Q: The target is a PadR N-terminal domain-containing protein, a bacterial transcription regulator, and the binder is a nanobody, with residues numbered sequentially along each chain.

Target sequence: MSVDNIKAQMRKGILEYCILLLLRDRKLYANDIIEALKEADLIVVEGTLYPLLSRLKRAGLLSYNKAESPQQGPPRKYYGLTEIGQRFLEQLGDNWNALEKTVNKLKNNSFILPANENTL

Starting nanobody, the first parent: QVQLVESGGGLVQPGGSLRLSCAASGFTIDDAWMYWVRQAPGKGPEWLSHMSPGGGEKKYTDSVKGRFTISRDNAKNTLYLQMNSLKPDDTAVYYCVAEEDGVDDEYYWGQGTQVTVSS

Here is the predicted structure of the unmutated complex.
């Protein structure tokens, strides 16, 4: 197992949450999602993004509409959260905050070990 | 196999009307995004109108809004384009196009039907 493998697994675990965060108050085209993630230092290509969008849509967390029919090409899909997606995002936010606190506690050694001294 | 077969094109005078049909097979049109696209000689494709899965949303480009109407008959698995108040600028090959509901951009094209608007 390489460091790159572990990094890839950690990123994959948060990508869906990041997509929901981006869509919480706006509707975006897929290329806008890629650019917004890039601005947040998270590089995602279309081959990675579309399977994630498909999974979130099947789960009922996001939907898409089509823009007006432009003269030069097919109407583009723009994505947004459903009502279920908004509620799910809140629950994920709470879970993320709890995980962040756990990680920070362990990194800073600011926890009390259940020591053998306490188990008599 | 997905197939789309357009019909109903022909020669018509300015101000006239035509109804285009698109018979679909290999999928159910009610489950797909359906489009009408035209291509005039020497021009790129123009995406005129679309209808959402289930038929709840219909959209039109400005050049045909108010003159053209997209519709479907799910029992016949057929898409229609009613074209009224036709102008010489509407002369083109008209294509029926289908896209499966999803995030992938996969499009299926018919062979096209010629519409000629001339005095």
């Amino acid at each position: 197992m390489s460091v790159d493998n572990i990094k890839a697994q950690m990123r994959k675990g948060i990508l869906e949450y990041c997509i929901l965060l981006l869509l919480r108050d706006r509707k975006l085209y897929a290329n806008d999602i890629i650019e917004a993630l890039k601005e947040a230092d998270l590089i995602v290509v279309e081959g990675t993004l579309y399977p994630l969008l498909s999974r979130l849509k099947r789960a009922g967390l996001l939907s898409y509409n089509k823009a007006e029919s432009p003269q030069q090409g097919p109407p583009r899909k723009y994505y947004g959260l459903t009502e279920i997606g908004q509620r799910f995002l809140e629950q994920l936010g709470d879970n993320w905050n709890a995980l962040e606190k756990t990680v920070n506690k362990l990194k800073n050694n600011s926890f009390i070990l259940p020591a053998n001294e306490n188990t008599l | 196999q997905v197939q789309l077969v357009e019909s109903g094109g022909g020669l018509v005078q300015p101000g006239g009307s035509l109804r285009l049909s698109c018979a679909a097979s290999g999928f159910t049109i009610d489950d797909a995004w359906m489009y009408w696209v035209r291509q005039a000689p020497g021009k790129g494709p123009e995406w005129l109108s679309h209808m959402s899965p289930g038929g709840g949303e219909k959209k039109y480009t400005d050049s045909v809004k108010g003159r053209f109407t997209i519709s479907r008959d799910n029992a016949k698995n057929t898409l229609y384009l009613q074209m009224n108040s036709l102008k010489p600028d509407d002369t083109a090959v008209y294509y029926c196009v289908a896209e499966e509901d999803g995030v992938d951009d996969e499009y299926y094209w018919g062979q096209g039907t010629q519409v000629t608007v001339s005095s």

Everything here is computed, not measured: a structure prediction model's score for the interface, rather than a laboratory assay, decides whether each mutant counts as better or worse.

What is predicted to happen to binding if we go with Asp101 to Ser, Val103 to Ile and Tyr107 to Arg together? All three sit in the third CDR loop. The parent's modelled placement is too uncertain to say what the old residues touch.

A: Binding is predicted to get weaker, so the parent stays. The mutant has no trustworthy placement either, so contacts cannot explain the result. Chemically, the loop loses an acid, gains a little nonpolar bulk and trades an aromatic ring for a positive charge.

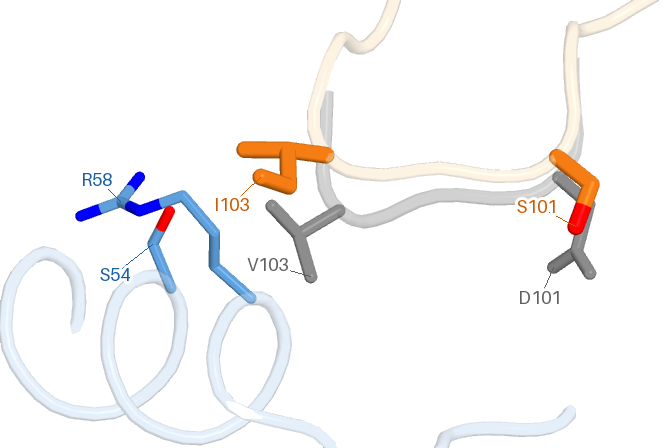
Close-up of Asp101 to Ser and Val103 to Ile, with old side chains gray, new ones orange and the target's Ser54 and Arg58 blue; the old binder is laid onto the new pose. Here and below, any dashes link polar atoms that lie close in one sampled model; the text follows the consensus of the predictions, so the two can differ.

Q: Can you say whether, after Tyr35 to Phe, Val103 to Ser and Tyr107 to Val, the binder is predicted to attach better than before? Tyr35 is in the first CDR loop, the others in the third, and their contacts in the parent are still unclear.

A: No, it is predicted to attach less well, and the parent stays. The mutant's contacts can't be read with confidence. The mutations remove a hydroxyl at 35, nonpolar character at 103 and a ring at 107, and nothing here separates their effects.

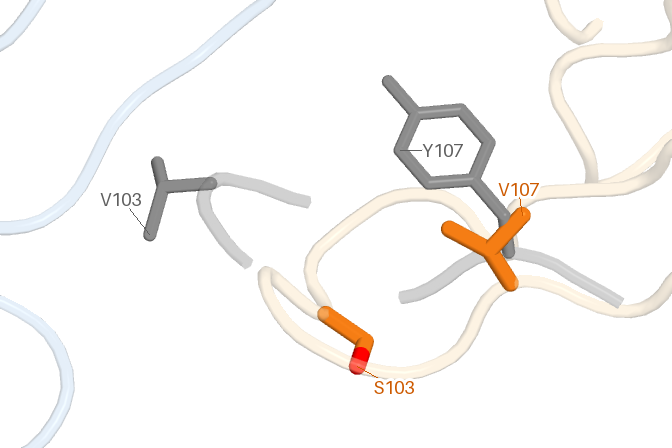
Close-up of Val103 to Ser and Tyr107 to Val, the old binder laid onto the new pose, with no target residue near enough to be drawn.

Q: Up, down or flat: predicted binding after Gly102 to Ala and Tyr107 to Leu? Both are in the third CDR loop, again with no dependable contacts in the parent.

A: Down, by prediction; the parent stays. The mutant's placement is also unreliable, so the contacts give no reason. Position 102 gains only a methyl group, while 107 keeps a nonpolar side chain but loses its aromatic ring.

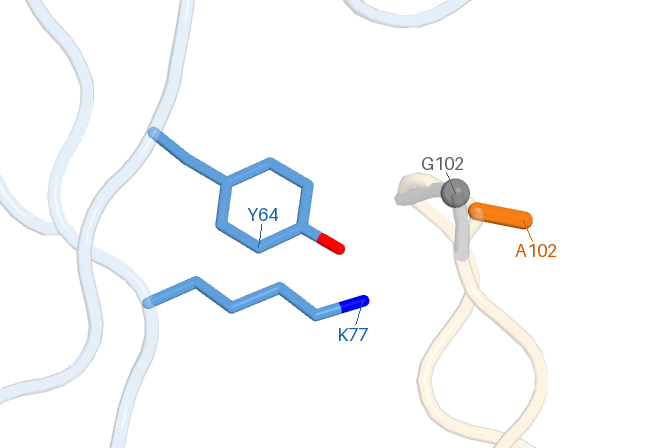
Close-up of Gly102 to Ala, with the target's Tyr64 and Lys77.

Q: What does the model expect of binding with Gly54 to Leu in the second CDR loop, plus Glu100 to Leu and Asp104 to Glu in the third? The parent's contacts at these positions remain unresolved.

A: It expects weaker binding, and the parent stays. No contact can be trusted in the mutant. Two mutations add greasy bulk, one of them at the cost of a negative charge, while Asp104 to Glu keeps the charge and lengthens the side chain. Which of them matters is unknown.

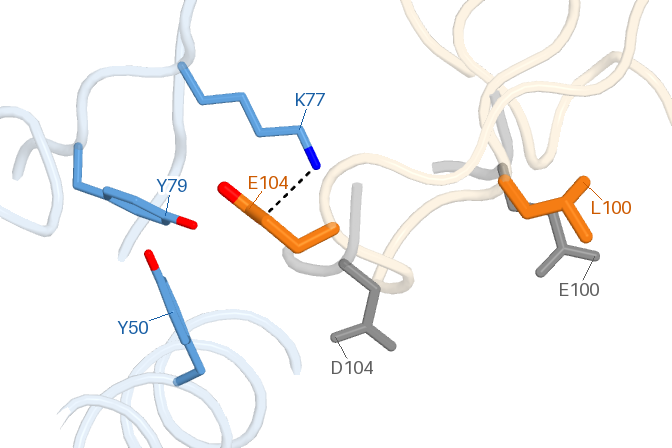
Close-up of Glu100 to Leu and Asp104 to Glu, with the target's Tyr50, Lys77 and Tyr79.

Q: Would Gly102 to Lys, alone, be predicted to make the binder attach better than before? Gly102 has no side chain beyond a hydrogen, and its contacts in the parent are unclear.

A: Yes, it is predicted to attach better, and this mutant becomes the parent. The complex now has a readable placement, in which the backbone of Lys102 hydrogen-bonds to target Tyr64 and Lys77. Those bonds don't come from the new side chain, so they don't show why lysine helps.

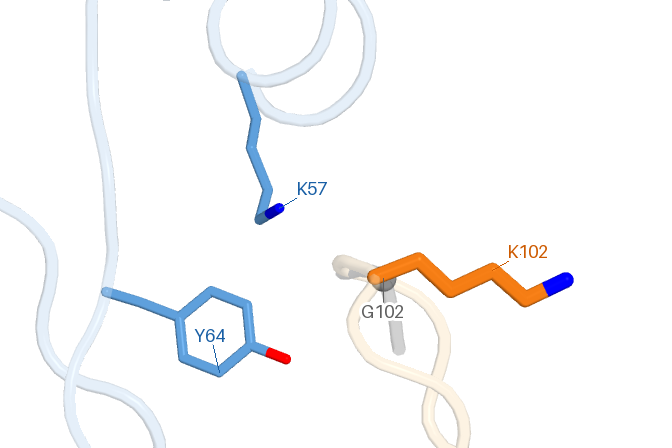
Close-up of Gly102 to Lys, with the target's Lys57 and Tyr64.

Q: Up, down or flat: predicted binding after Tyr35 to Glu, Asp104 to Gln and Asp105 to Gln? In the parent, Tyr35 hydrogen-bonds to target Lys66 and lies against Pro75. Asp104 bonds through its backbone to target Lys77, and Asp105 forms a salt bridge with that same lysine.

A: Down, and by a large margin, in the prediction; the parent stays. The mutant loses its reliable placement. A likely contributor is the loss of negative charge facing target Lys77, since glutamine is neutral, but the three mutations can't be told apart.

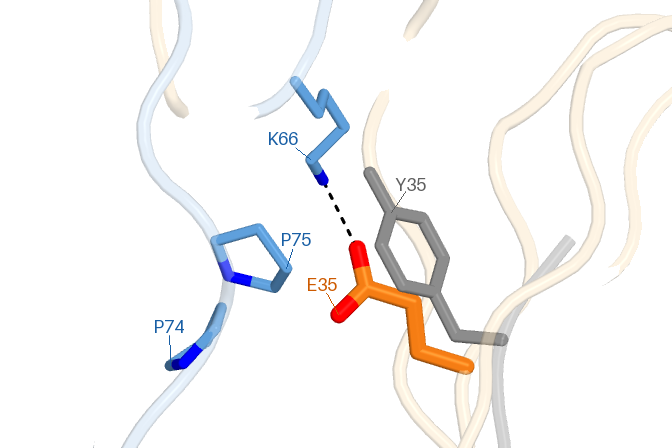
Close-up of Tyr35 to Glu, with the target's Lys66, Pro74 and Pro75.

Q: What is predicted for binding if we go with Tyr35 to His, Glu57 to Asp and Asp101 to Asn? Tyr35 has the Lys66 and Pro75 contacts just described. Glu57, in the second CDR loop, makes only slight contact with target Asn65. Asp101 forms a salt bridge with target Lys57 and a hydrogen bond to Tyr64.

A: Binding is predicted to get far weaker, so the parent stays. No reliable contacts remain to compare. Asparagine is close to aspartate in size but uncharged, so losing the salt bridge to target Lys57 probably contributes, alongside whatever the other two mutations do.

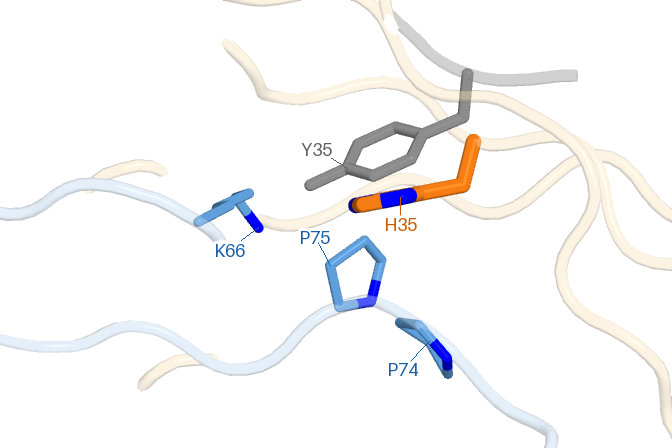
Close-up of Tyr35 to His, with the target's Lys66, Pro74 and Pro75.

Q: After Glu100 to Asp, Lys102 to Tyr and Val103 to Asn, is the binder predicted to attach better? Glu100 only grazes target Tyr64. Lys102 has its backbone bonds to Tyr64 and Lys77. Val103 nestles among target Tyr50, Leu53, Ser54 and Lys57, and its backbone bonds to Lys77.

A: No, it is predicted to attach much less well, and the parent stays. The placement becomes unreliable again. Polar asparagine is probably a poor substitute for valine beside target Leu53, though the mutant also gives up Lys102, so the blame can't be assigned.

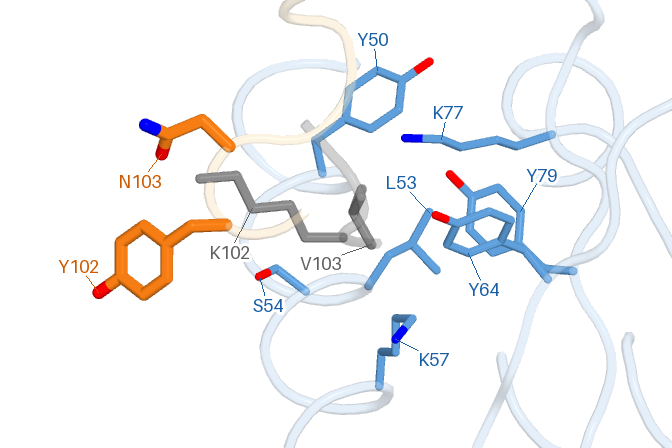
Close-up of Lys102 to Tyr and Val103 to Asn, the mutant laid onto the parent's pose, with the target's Tyr50, Leu53, Ser54, Lys57, Tyr64, Lys77 and Tyr79.

Q: Up, down or flat: predicted binding after His50 to Phe, Gly54 to Lys and Asp104 to Glu? His50, in the second CDR loop, rests on target Lys66 and Pro75 and hydrogen-bonds to Ser69. Gly54 has no steady contact, and Asp104 bonds to Lys77 through its backbone.

A: Up, by prediction, and all three mutations carry into the new parent. Phe50 gives up the bond to target Ser69 but now covers Pro70 as well as Lys66 and Pro75. Glu104 hydrogen-bonds to target Ser54 instead of Lys77, while Lys54 touches nothing steadily. The broader nonpolar contact of Phe50 is a plausible help, but the mutations aren't separated.

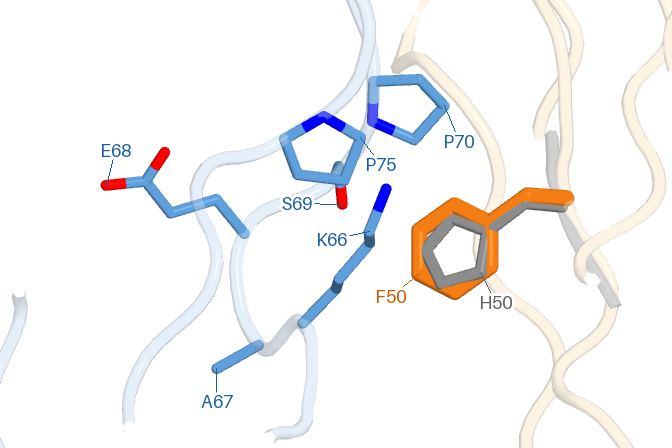
Close-up of His50 to Phe, with the target's Lys66, Ala67, Glu68, Ser69, Pro70 and Pro75.

Q: What is predicted for binding if Ala32, in the first CDR loop, becomes Tyr? Ala32 has no steady contact with the target.

A: Nothing much; it is predicted to stay roughly unchanged, and the parent is kept. Tyr32 finds no steady contact either. Elsewhere contacts are exchanged: Trp33 leaves target Asn65, for instance, while Lys59 reaches Glu68. A side chain that stays off the target has little direct way to help.

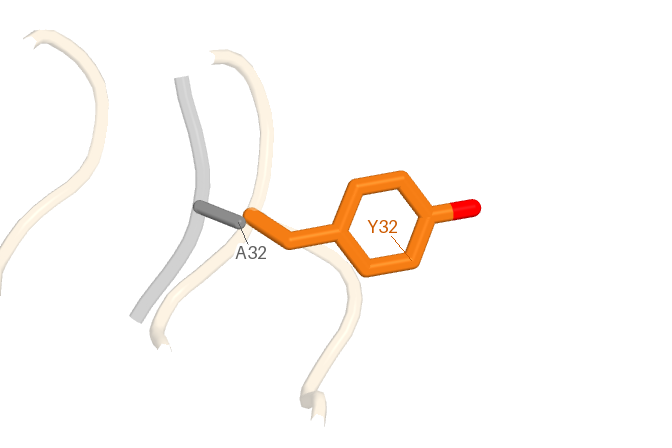
Close-up of Ala32 to Tyr, with no target residue near enough to be drawn.

Q: And with Asp31 to Glu, next door, is the binder predicted to attach better than before? Asp31 also has no steady contact.

A: No, about as before, according to the prediction; the parent stays. Glu31 keeps the charge and still doesn't reach the target. The one contact gained is elsewhere, a backbone hydrogen bond from Glu104 to target Lys77.

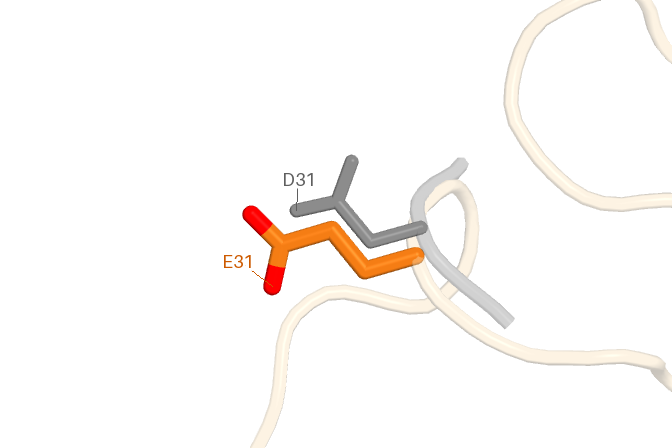
Close-up of Asp31 to Glu, with no target residue near enough to be drawn.

Q: Up, down or flat: predicted binding after Val103 to Trp alone? Val103 still sits against target Tyr50, Leu53, Ser54 and Lys57, with its backbone bonded to Lys77.

A: Down, and steeply, in the prediction; the parent stays. The placement is no longer reliable. As this is the only mutation, the loss belongs to it. Tryptophan is nonpolar enough but far larger than valine, so it is probably too big for this spot.

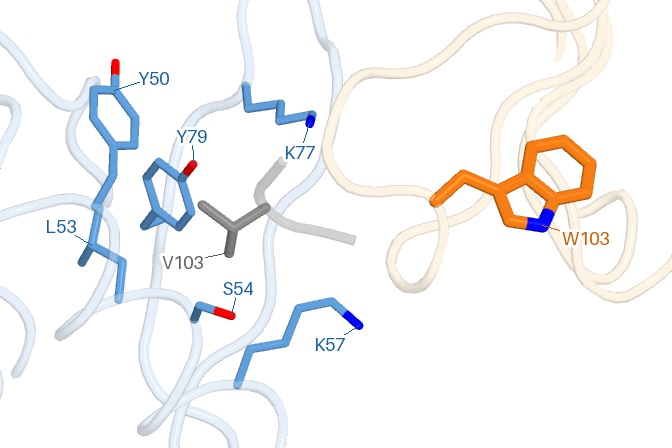
Close-up of Val103 to Trp, the mutant laid onto the parent's pose, with the target's Tyr50, Leu53, Ser54, Lys57, Lys77 and Tyr79.

Q: What does the prediction say about binding with Asp105 to Glu and Tyr107 to Ser? Asp105 holds its salt bridge with target Lys77, and Tyr107 lies against Pro74.

A: It says binding gets weaker, so the parent stays. Glu105 keeps the charge but is left with only marginal contact with target Lys77, and Ser107 touches nothing steadily. Small, polar serine can't replace the ring's contact with Pro74, which probably accounts for part of the loss.

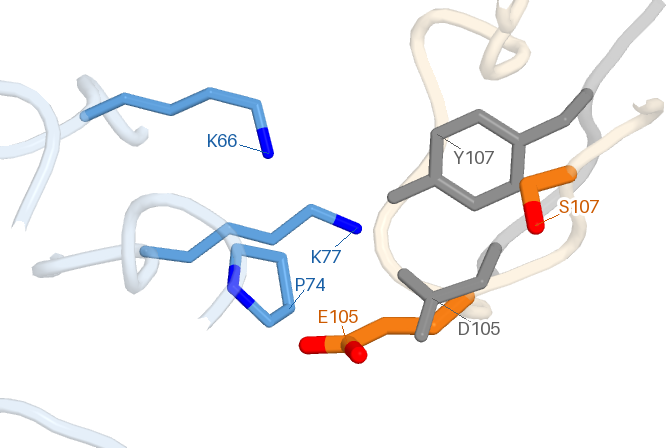
Close-up of Asp105 to Glu and Tyr107 to Ser, with the target's Lys66, Pro74 and Lys77.

Q: After Gly55 to Thr in the second CDR loop and Glu106 to Ile in the third, is the binder predicted to attach better? Neither old residue has a steady contact.

A: Yes, it is predicted to attach better, and both mutations join the parent. Neither Thr55 nor Ile106 touches the target steadily. The one listed gain is a backbone bond from Glu104 to target Lys77, beside its existing bond to Ser54. The contacts don't show how the mutations bring the improvement about.

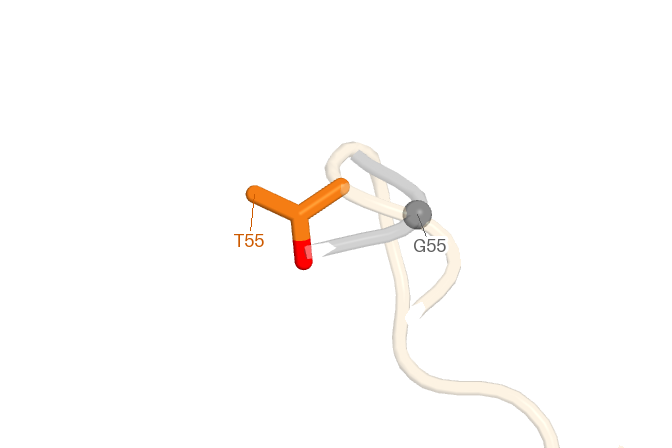
Close-up of Gly55 to Thr, with no target residue near enough to be drawn.

Q: Up, down or flat: predicted binding after Phe50 to Tyr, Asp101 to Gly and Glu104 to Gln? Phe50 covers target Lys66, Pro70 and Pro75. Asp101 hydrogen-bonds to Tyr64 and, through its backbone, to Lys57. Glu104 has its bonds to Ser54 and Lys77.

A: Down, by a wide margin, in the prediction; the parent stays. No dependable placement survives. Two acids disappear from a loop that faces target lysines, a likely part of the problem, but the mutant can't say how much Tyr50 adds.

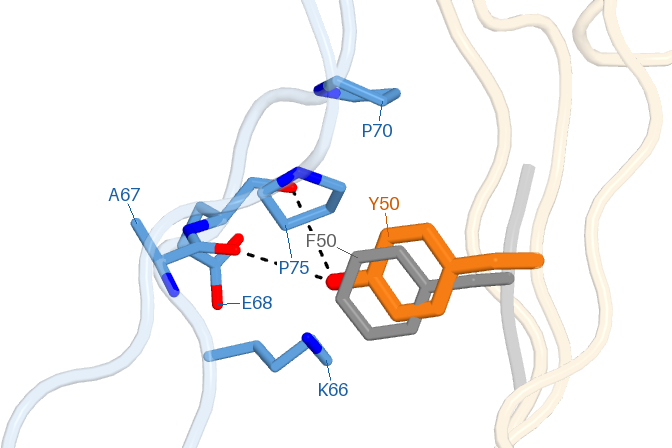
Close-up of Phe50 to Tyr, with the target's Lys66, Ala67, Glu68, Pro70 and Pro75.

Q: What is predicted for binding if we go with Ile29 to Val, Ser52 to Asn and Tyr107 to Phe? Ile29, in the first CDR loop, and Ser52, in the second, have no steady contact. Tyr107 lies against target Pro74.

A: It is predicted to improve, and all three mutations enter the parent. Asn52 now hydrogen-bonds to target Asn65, Phe107 keeps the contact with Pro74, and Trp47 also reaches Gln72. Val29 still touches nothing. The new polar contact at 52 is a reasonable candidate for the gain, though not an isolated one.

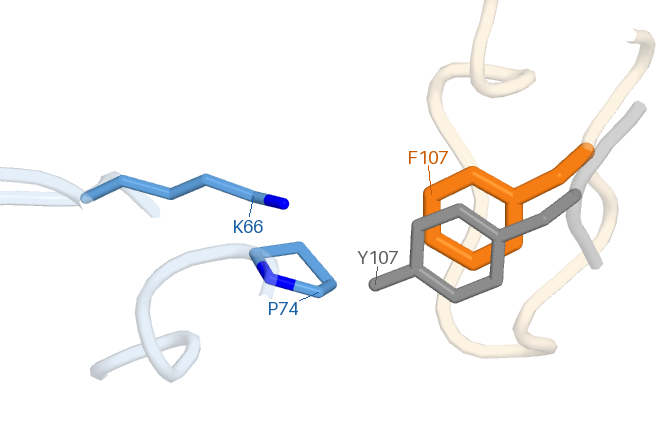
Close-up of Tyr107 to Phe, with the target's Lys66 and Pro74.

Q: Is the binder predicted to attach better after Tyr35 to Pro and Asp105 to Ala? Tyr35 bonds to target Lys66 and covers Pro74 and Pro75, while Asp105 pairs with Lys77.

A: No, it is predicted to attach much less well, and the parent stays. The placement can't be trusted. Proline has no aromatic ring and alanine no charge, so both old interactions lose their chemistry; their shares in the loss are unknown.

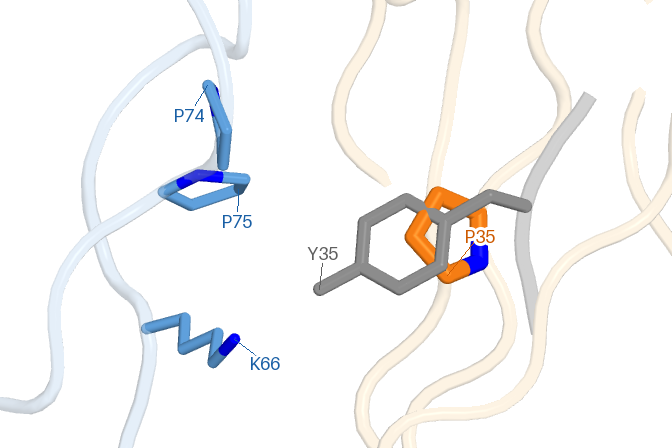
Close-up of Tyr35 to Pro, with the target's Lys66, Pro74 and Pro75.

Q: Up, down or flat: predicted binding after Phe50 to Tyr, Asp101 to Ser and Asp105 to Leu? Phe50 covers target Lys66, Pro70 and Pro75. Asp101 has a salt bridge with Lys57 and a bond to Tyr64, and Asp105 pairs with Lys77.

A: Down, and far down, in the prediction; the parent stays. The nanobody is modelled at a different place, with Tyr50 against target Ile84 and Arg87, and Leu105 against Gln91 and Asn95. Ser101 has no steady contact. Removing two acids that pair with target lysines probably weakens the hold on the original site.

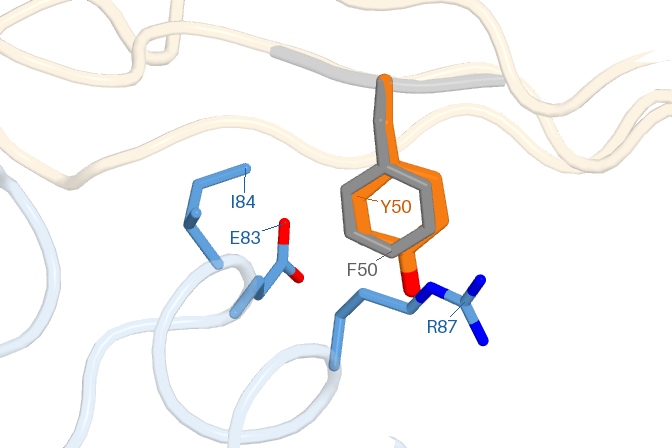
Close-up of Phe50 to Tyr, the old binder laid onto the new pose, with the target's Glu83, Ile84 and Arg87.

Q: What is predicted for binding with Asp101 to Ser and Val103 to Ile? Asp101 has the Lys57 and Tyr64 contacts, and Val103 sits among target Tyr50, Leu53, Ser54 and Lys57.

A: Binding is predicted to get far weaker, and the parent stays. The pose shifts, and neither Ser101 nor Ile103 keeps a steady contact. Phe50 moves onto target Ala67, and Trp47 onto Pro75. Serine can't supply the lost charge, a likely factor; whether isoleucine does harm by itself remains open.

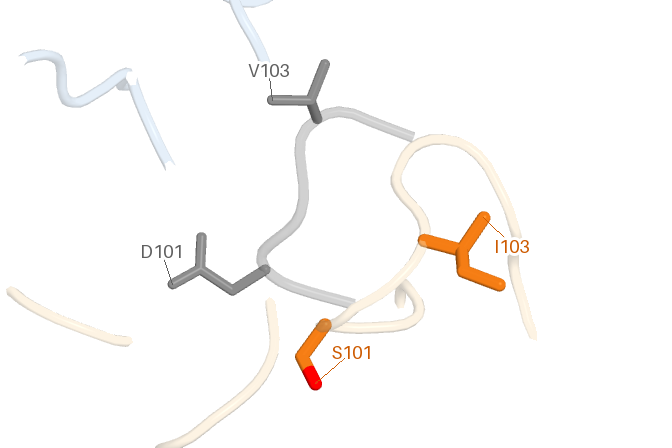
Close-up of Asp101 to Ser and Val103 to Ile, the old binder laid onto the new pose, with no target residue near enough to be drawn.

Q: Which design stands as the best, and what does it carry?

A: The mutant that brought in Val29, Asn52 and Phe107, on top of Phe50, Lys54, Thr55, Lys102, Glu104 and Ile106. It is predicted to bind far better than the starting nanobody, with moderate confidence in the modelled interface.

Final sequence: QVQLVESGGGLVQPGGSLRLSCAASGFTVDDAWMYWVRQAPGKGPEWLSFMNPKTGEKKYTDSVKGRFTISRDNAKNTLYLQMNSLKPDDTAVYYCVAEEDKVEDIFYWGQGTQVTVSS

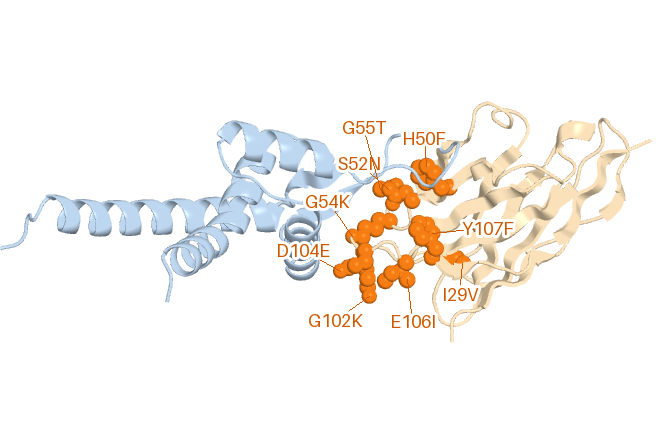
The whole final complex, with the target pale blue, the binder pale orange and the side chains that differ from the start shown as orange spheres.

Q: So what does this target want from a binder?

A: The predictions favor two kinds of side chain. Aromatic ones suit the target's Lys66 and its prolines at 70, 74 and 75: binder Trp33, Tyr35, Trp47, Phe50 and Phe107 all lie in this region. Every replacement of Tyr35 is predicted to do worse, as is every non-aromatic residue at 107, though always alongside other mutations. Phe50 is the favored choice there; Tyr50 appears only in losing combinations.

Acids suit the target's lysines. Asp101 pairs with Lys57, Asp105 with Lys77, and Glu99, never varied, with Lys66 and Lys77. All changes at 101 and 105 come in losing mutants, even Asp105 to Glu, so length may matter as well as charge. At 104, Glu appears in both a losing and a winning combination, while neutral Gln appears only in losing ones.

Position 103 favors a modest nonpolar side chain: valine is the best seen, and tryptophan alone is predicted to be very damaging. Lysine at 102 is the one single mutation predicted to help, for reasons the contacts leave unexplained. Asn52 may add a useful bond to target Asn65. Changes at 31 and 32, away from the target, are predicted to matter little.

What to avoid, then, is neutralizing the acids that face the lysines, stripping the rings from the proline surface, or crowding position 103.